# Substitutions in a minibinder against a Pseudomonas carboxypeptidase regulatory-like domain-containing protein

The target was a carboxypeptidase regulatory-like domain-containing protein from an unclassified Pseudomonas.

Target sequence: MTLSAPVFDPPGYKRDCVYVQGKGTPRTNIAIFQANSGNQLANVFCDENGHFSAILNINAIPGFTSGELTITARSALASDQSNWGPNQTLIVR

Starting minibinder: SELEKQYKDALSEEKSSLNELRNTRRNFLKSGGKKNARMIEEQYRASKKLALDHFKSEREKIEAEMKAAAQ

Modelled complex:
Amino acid sequence: MTLSAPVFDPPGYKRDCVYVQGKGTPRTNIAIFQANSGNQLANVFCDENGHFSAILNINAIPGFTSGELTITARSALASDQSNWGPNQTLIVR
Amino acid sequence: SELEKQYKDALSEEKSSLNELRNTRRNFLKSGGKKNARMIEEQYRASKKLALDHFKSEREKIEAEMKAAAQ
């Protein structure tokens, strides 16, 4: 079974944490990473409508406190994984 | 059989999915997420409920098919 790559909704402002939302393969895990790195920022379960939301663990990024953050995601179910989704750039304040 | 493989795969998928959710919660809380602890817990609980409901339903469907096929 081929899993679809997750796509993020455009970001809104967040004051104390970074909230993201998007669409992915229903009923799979959505693993969210800092782009081009091994820094995993979240893992959540996509609902039956294909929607997910997550709070990103920016403390998992060494030395990062604020600024530009580029993320991507993939859907996963056991050993199956989607391609990486399109990058999304956030401004973390 | 194919059904037995599907059942075994469903168990493996559930374990992997729940482990990812638990590890994410643990790492988030360790990283000083005290300010966001309630939101971290709500994220975990919502995803866990969705995953548990899904995998339980999947197992029940496969079990029913296996019993019907054993006729």

All structures and binding effects described here are model predictions, and none should be taken as an experimental result.

## 1. K35T

The first variant put threonine in place of Lys35, a binder loop residue with no consistent contact with the target. Predicted affinity fell, and the starting design remained the parent sequence. The variant could not be placed on the target with confidence. Since the lysine had no steady partner, the contacts did not explain the loss.

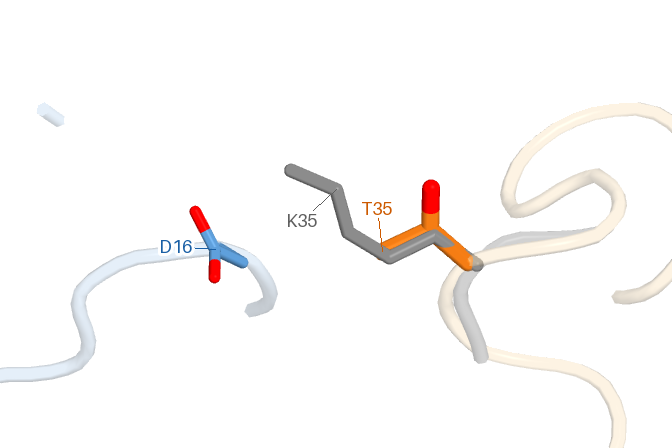
K35T laid onto the earlier design's pose near target Asp16, with the old side chain gray, the new one orange and target residues blue. Throughout, dashed lines are the polar contacts of just the one model drawn; the description keeps to bonds found in a majority of the models.

## 2. A51M

Ala51, in the binder's second helix, rested against Phe45 on a target strand. Replacing it with methionine gave a predicted loss, so the substitution was dropped. No reliable pose emerged. Methionine often pairs well with aromatic rings, but a space already filled by a methyl group may have been too shallow for it.

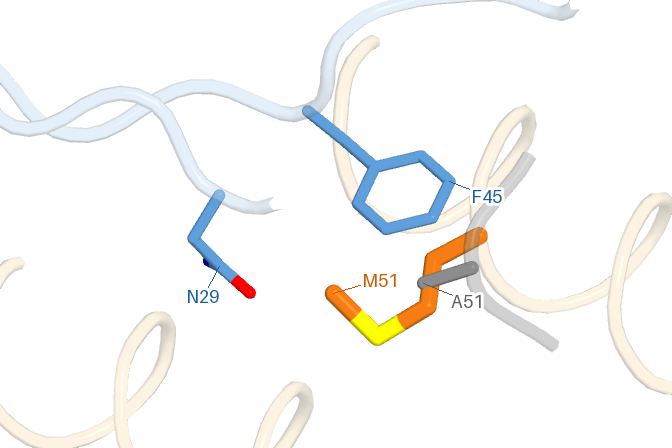
A51M beside target Asn29 and Phe45.

## 3. H54Y

One turn further along the second helix, His54 lay against target Arg27 and Phe45. The tyrosine variant was far superior by the score and became the parent sequence.

Tyr54 kept both contacts and also reached target Glu48. Elsewhere, binder Glu13 formed a salt bridge with target Arg27, and binder Thr24 and Asn36 gained hydrogen bonds to target Asn43 and Asn59, respectively. Binder Ser17 lost its backbone hydrogen bond to target Asn29. The larger ring probably offered a better surface for both the phenylalanine and the arginine's flat, charged end.

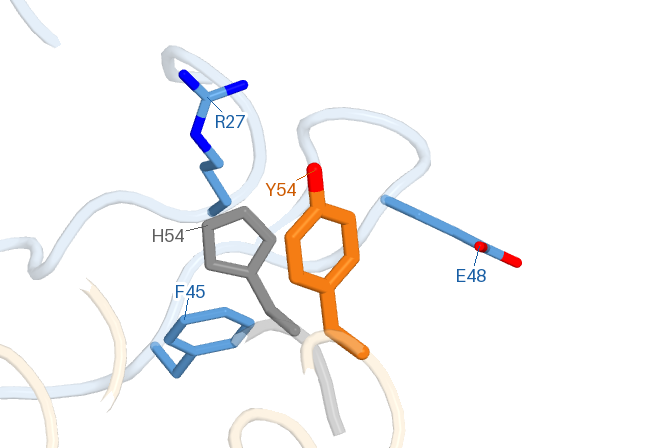
H54Y with target Arg27, Phe45 and Glu48.

## 4. Y54F

This substitution removed the hydroxyl from binder Tyr54, which touched target Arg27, Phe45 and Glu48. Predicted affinity decreased sharply, and tyrosine was retained.

Phe54 still met Arg27 and Phe45 but no longer reached Glu48. Target Arg27 also switched its salt bridge from binder Glu13 to binder Glu58. The shorter reach and rearranged charges may have contributed in this sequence, though no hydrogen bond from the hydroxyl had been seen that would make it essential.

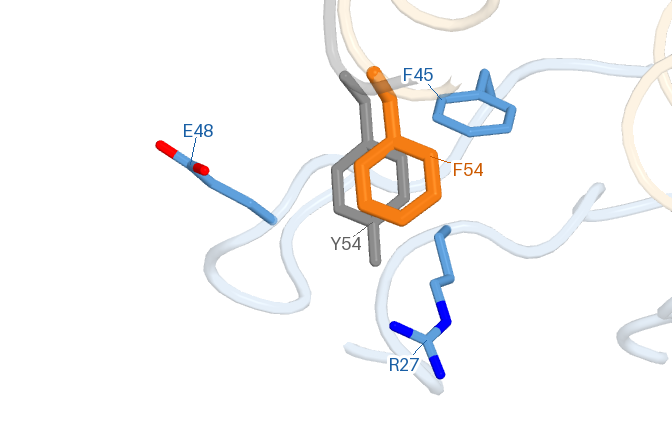
Y54F with target Arg27, Phe45 and Glu48.

## 5. S47A

Ser47, in the binder's second helix, touched target Val44 and hydrogen-bonded to the backbone of target Phe45. Alanine brought a large predicted loss and was not kept. The variant's position on the target was uncertain. Because alanine is essentially serine without the hydroxyl, the result suggested that this bond to the strand backbone helped locate the helix.

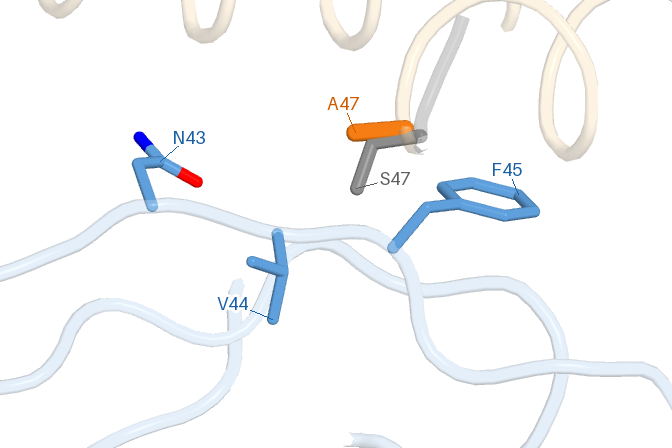
S47A beside target Asn43, Val44 and Phe45.

## 6. L21F

In the binder's first helix, Leu21 sat against target Val44. With phenylalanine there, the variant was inferior by the score, and leucine stayed.

The ring only grazed target Asn29, Asn43 and Phe45, and the binder shifted. New contacts formed with target Ala78, Ile58 and Asn59, but binder Glu13 lost its salt bridge and binder Phe28 left target Gln40 and Leu41. The ring seemed a poor fit for the space that held leucine.

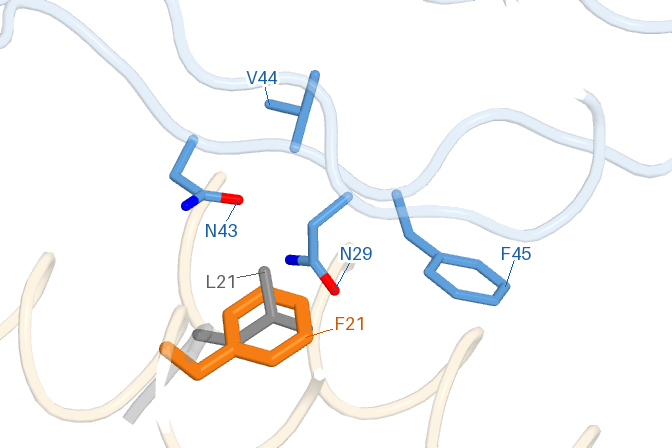
L21F with target Asn29, Asn43, Val44 and Phe45.

## 7. Q43L

Gln43, in the binder's second helix, lay against target Val44 and Ala54 and hydrogen-bonded to the backbone of target Ile55. Predicted affinity fell steeply when it became leucine, leaving the parent sequence unchanged. The model found no dependable pose. Leucine might have suited the nonpolar neighbors, but it had no amide with which to satisfy the target backbone.

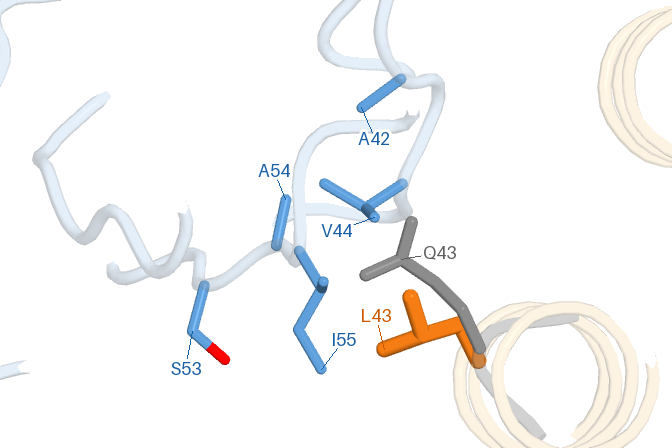
Q43L among target Val44, Ala54 and Ile55.

## 8. Q43A

Here binder Gln43 was cut back to alanine, removing the side chain that reached target Val44, Ala54 and the Ile55 backbone. The predicted loss was large, and glutamine was kept. Again the binder had no well-defined placement. With both a small and a larger nonpolar residue faring badly, the missing hydrogen bond was a likelier common cause than crowding.

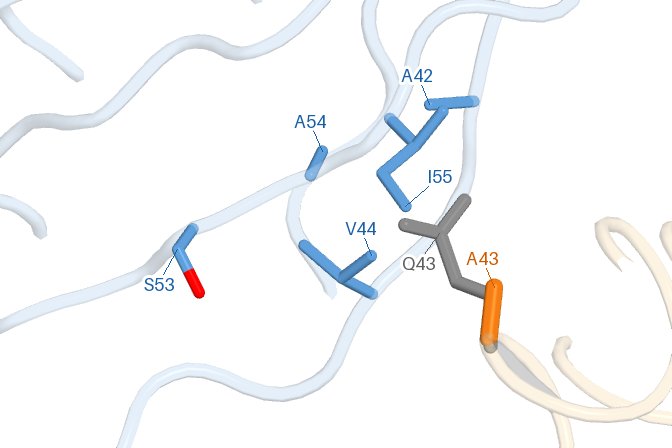
Q43A among target Val44, Ala54 and Ile55.

## 9. S17Q

Binder Ser17, in the first helix, hydrogen-bonded to target Asn29. Exchanging it for the longer glutamine made the variant far inferior by the score, and it was set aside.

Gln17 bonded to the backbone of target Arg27, lay against Asn29 and made a backbone hydrogen bond with that asparagine. Binder Glu13 traded its salt bridge for a bond to the target Ala78 backbone, and binder Leu21 gained contact with target Asn43. However, binder Glu20 lost its contacts with both target Asn29 and Asn43. The longer side chain apparently found partners at the expense of the surrounding polar network.

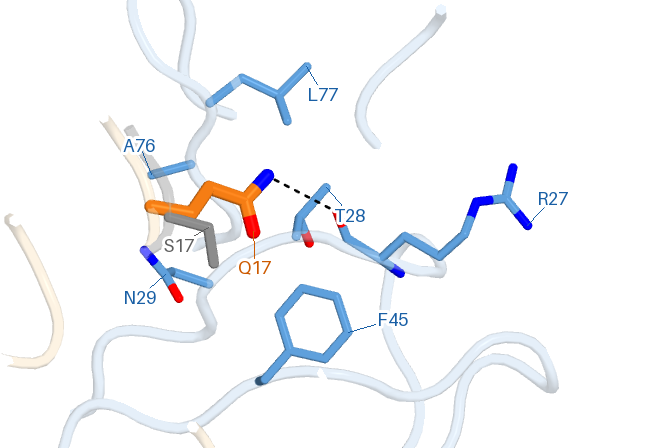
S17Q near target Arg27, Asn29 and Phe45.

## 10. M39F

Met39, near the start of the binder's second helix, touched target Ile55 and the loop residue Asn57. Phenylalanine decreased predicted affinity markedly, so methionine remained.

Phe39 touched Ile55 alone, while binder Leu50 picked up a contact with target Asp47. A flexible methionine could probably follow the surface from strand to loop in a way that a rigid ring could not.

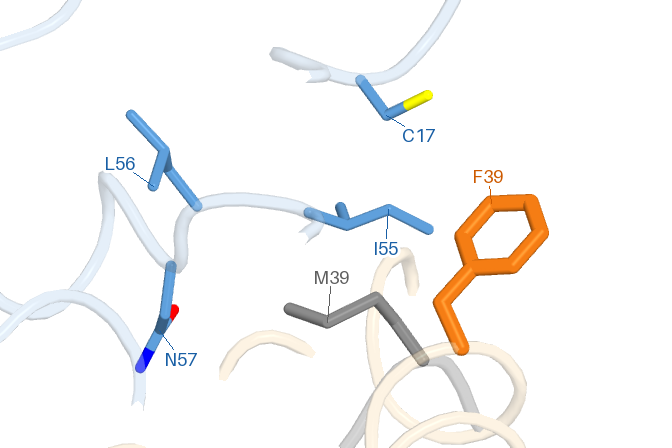
M39F beside target Ile55, Leu56 and Asn57.

## 11. E20D

Glu20, in the binder's first helix, rested on target Asn29 and hydrogen-bonded to target Asn43. On shortening it to aspartate, predicted affinity rose. This variant, carrying H54Y/E20D, became the parent sequence.

Asp20 hydrogen-bonded to both asparagines and added a backbone hydrogen bond with Asn43. Binder Ser17 regained its backbone bond to target Asn29, and binder Leu21 now touched both asparagines too. With the charge unchanged, the gain probably came from geometry: one fewer methylene seemed to place the carboxylate within reach of both amides and let the helix sit closer.

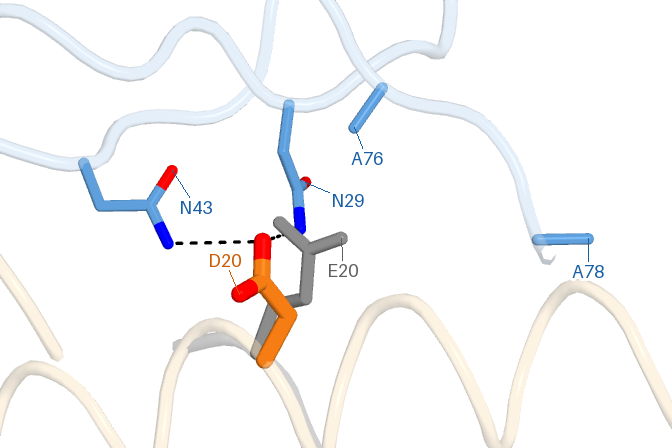
E20D with target Asn29 and Asn43.

## 12. Q43F

In the new parent sequence, binder Gln43 still touched target Val44 and Ala54 and bonded to the Ile55 backbone. Phenylalanine in its place produced a large predicted loss and was not carried forward.

The ring touched only Ile55, with no hydrogen bond. Binder Leu21 also lost contact with target Asn29, and binder Asn36 lost a hydrogen bond to target Asn57. Nonpolar residues of very different sizes had now fared badly here, strengthening the inference that the amide mattered.

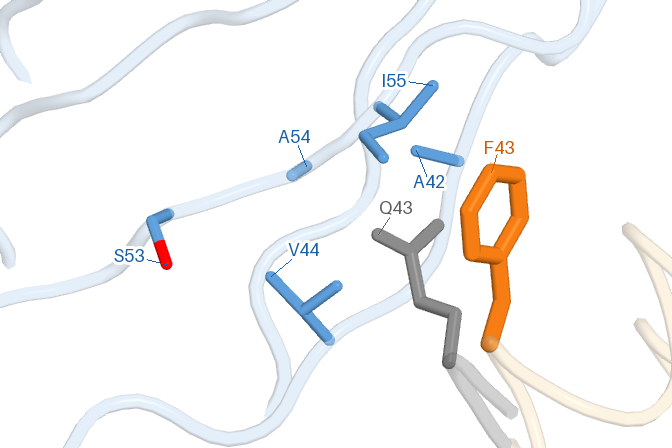
Q43F among target Val44, Ala54 and Ile55.

## 13. L21F

Phenylalanine was tried again at binder position 21, where leucine now contacted target Asn29, Asn43 and Val44. Predicted affinity fell a long way, and the parent sequence stood.

Phe21 retained those partners and added target Phe45, so the contacts alone did not account for the result. As with the earlier L21F variant, the ring may have been the wrong shape for the site, however many neighbors it touched.

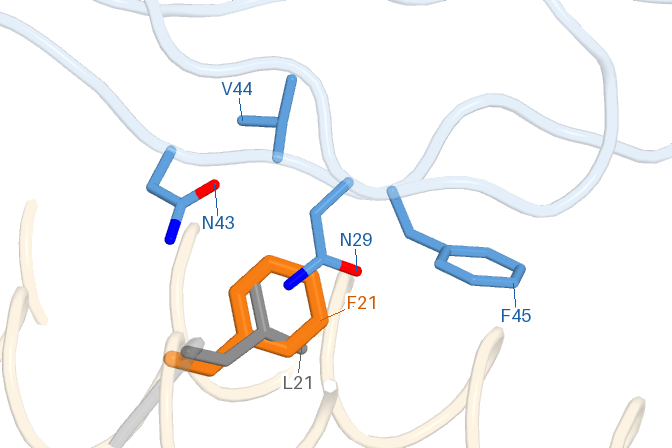
L21F in the Asp20 background, with target Asn29, Asn43, Val44 and Phe45.

## 14. L21V

The smaller valine replaced binder Leu21 at the same patch of target Asn29, Asn43 and Val44. This variant was inferior by the score, so leucine was retained.

Val21 reached only Val44. Binder Asp20 lost its hydrogen bond to target Asn29 and its backbone bond to target Asn43, and binder Ser16 left target Ala78, although a few packing contacts formed nearby. Valine was probably too short, and it also favors helices less than leucine does. Together with the phenylalanine variants, this pointed to a site that suited leucine's size and shape.

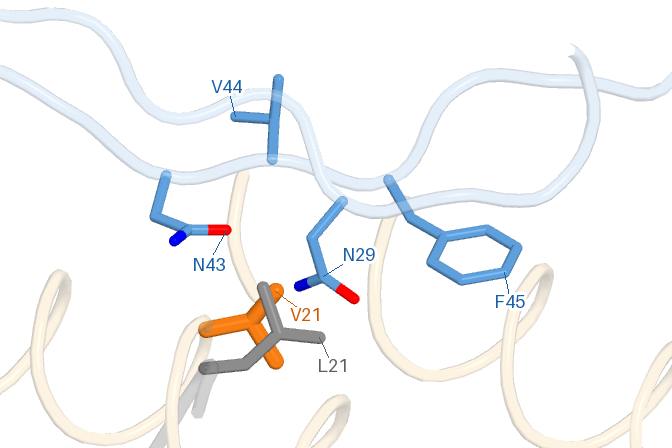
L21V with target Asn29, Asn43, Val44 and Phe45.

## 15. F28H

Phe28, late in the binder's first helix, covered target Gln40, Leu41, Ala42 and Asn57. Histidine led to a steep decrease in predicted affinity and was discarded. No trustworthy pose was obtained. The smaller, more polar ring was probably a poor cover for this partly hydrophobic patch.

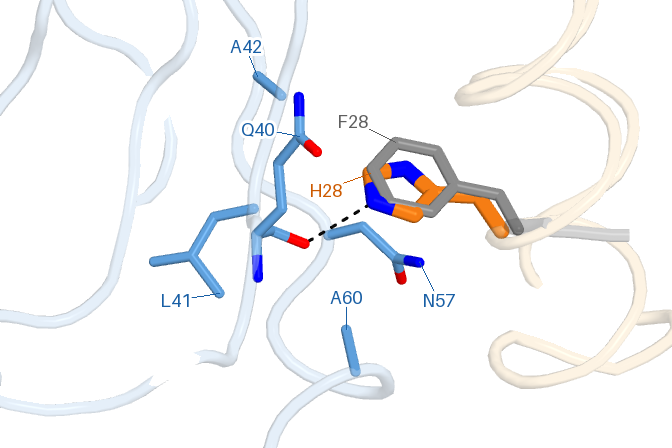
F28H near target Gln40, Leu41, Ala42 and Asn57.

## 16. Y54F

Binder Tyr54, now touching target Arg27 and Phe45, was again changed to phenylalanine. Predicted affinity was essentially unchanged, and the parent sequence kept its tyrosine.

Phe54 held both contacts and this time also reached target Glu48. The contrast with variant 4, made before E20D, suggested that the hydroxyl's value depended on the surrounding interface. With Asp20 present, the six-membered ring appeared to be enough.

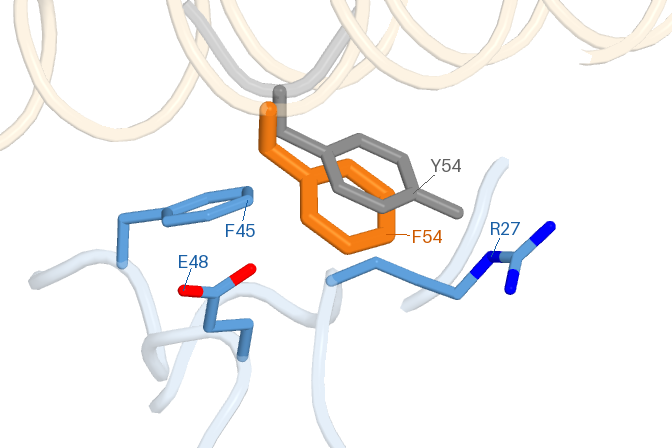
Y54F in the Asp20 background, with target Arg27, Phe45 and Glu48.

## 17. F28Y

This substitution added a hydroxyl to binder Phe28, the ring lying over target Gln40, Leu41, Ala42 and Asn57. The result was a predicted loss, and phenylalanine stayed.

Tyr28 touched Ile55 and Asn57, having left the other three residues. Binder Ser31 gained a hydrogen bond to target Asn57, but binder Asp20 lost its bond to target Asn29 and its backbone bond to target Asn43. Both tyrosine and histidine had added polarity to this ring, and the patch seemed to prefer it nonpolar.

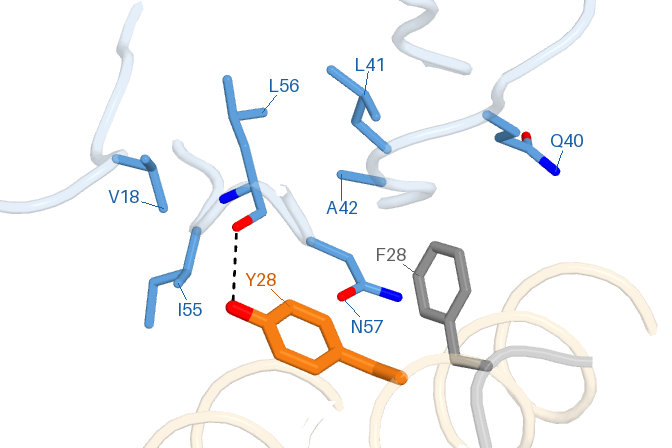
F28Y with target Gln40, Leu41, Ala42, Ile55 and Asn57.

## 18. S17L

Binder Ser17 was hydrogen-bonded to target Asn29 through both side chain and backbone. The leucine variant was far inferior by the score, and serine was kept. Its pose could not be predicted with confidence. Leucine removed the hydroxyl and, like glutamine, added bulk, suggesting that this position needed a small polar residue.

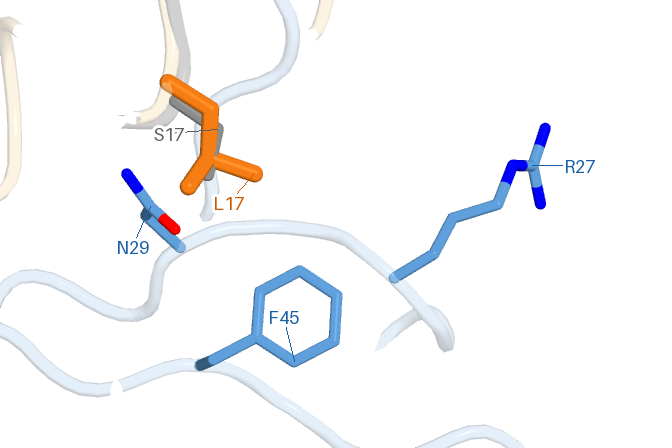
S17L laid onto the earlier design's pose, near target Arg27, Asn29 and Phe45.

## The best design and what the target favors

The best design was variant 11, carrying H54Y/E20D. It was far superior to the starting design by the score, and its interface was predicted with confidence.

Final sequence: SELEKQYKDALSEEKSSLNDLRNTRRNFLKSGGKKNARMIEEQYRASKKLALDYFKSEREKIEAEMKAAAQ

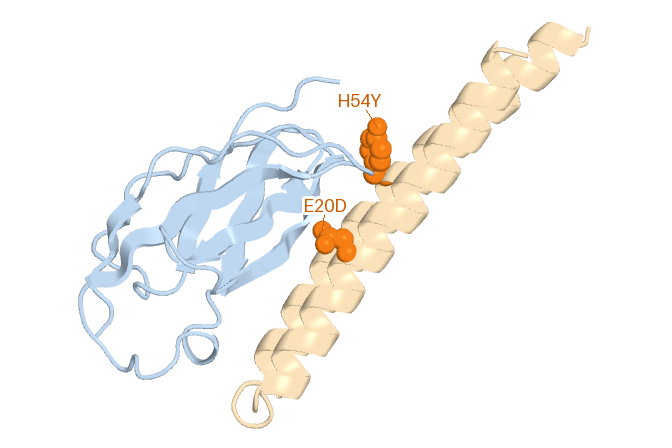
The final complex, with the target pale blue, the binder pale orange and the side chains that differ from the start shown as orange spheres.

The predictions favored two helices held against the target's strands by closely fitted hydrogen bonds. On the binder's first helix, the short polar side chains of Ser17 and Asp20 suited target Asn29 and Asn43, with Thr24 also bonding to Asn43. On the second, binder Gln43 and Ser47 bonded to the backbone of target Ile55 and Phe45, respectively, and every nonpolar replacement brought a large predicted loss.

Around these bonds, the preferred packing came from leucine at binder position 21 against target Val44, nonpolar phenylalanine at 28 over target Gln40 to Ala42, and flexible methionine at 39 across target Ile55 and Asn57. Target Phe45 was best met by a small residue at binder position 51 and by an aromatic ring at 54 that also covered target Arg27. Tyrosine was the safer choice there, since phenylalanine matched it only in the Asp20 background.

The predictions argued against adding bulk at binder positions 17, 21, 39 and 51, shrinking Leu21, making the ring at 28 polar, or giving up the hydrogen bonds to the target backbone. Extra contacts did not reliably raise predicted affinity, and side chains of the right length and chemistry appeared to count for more.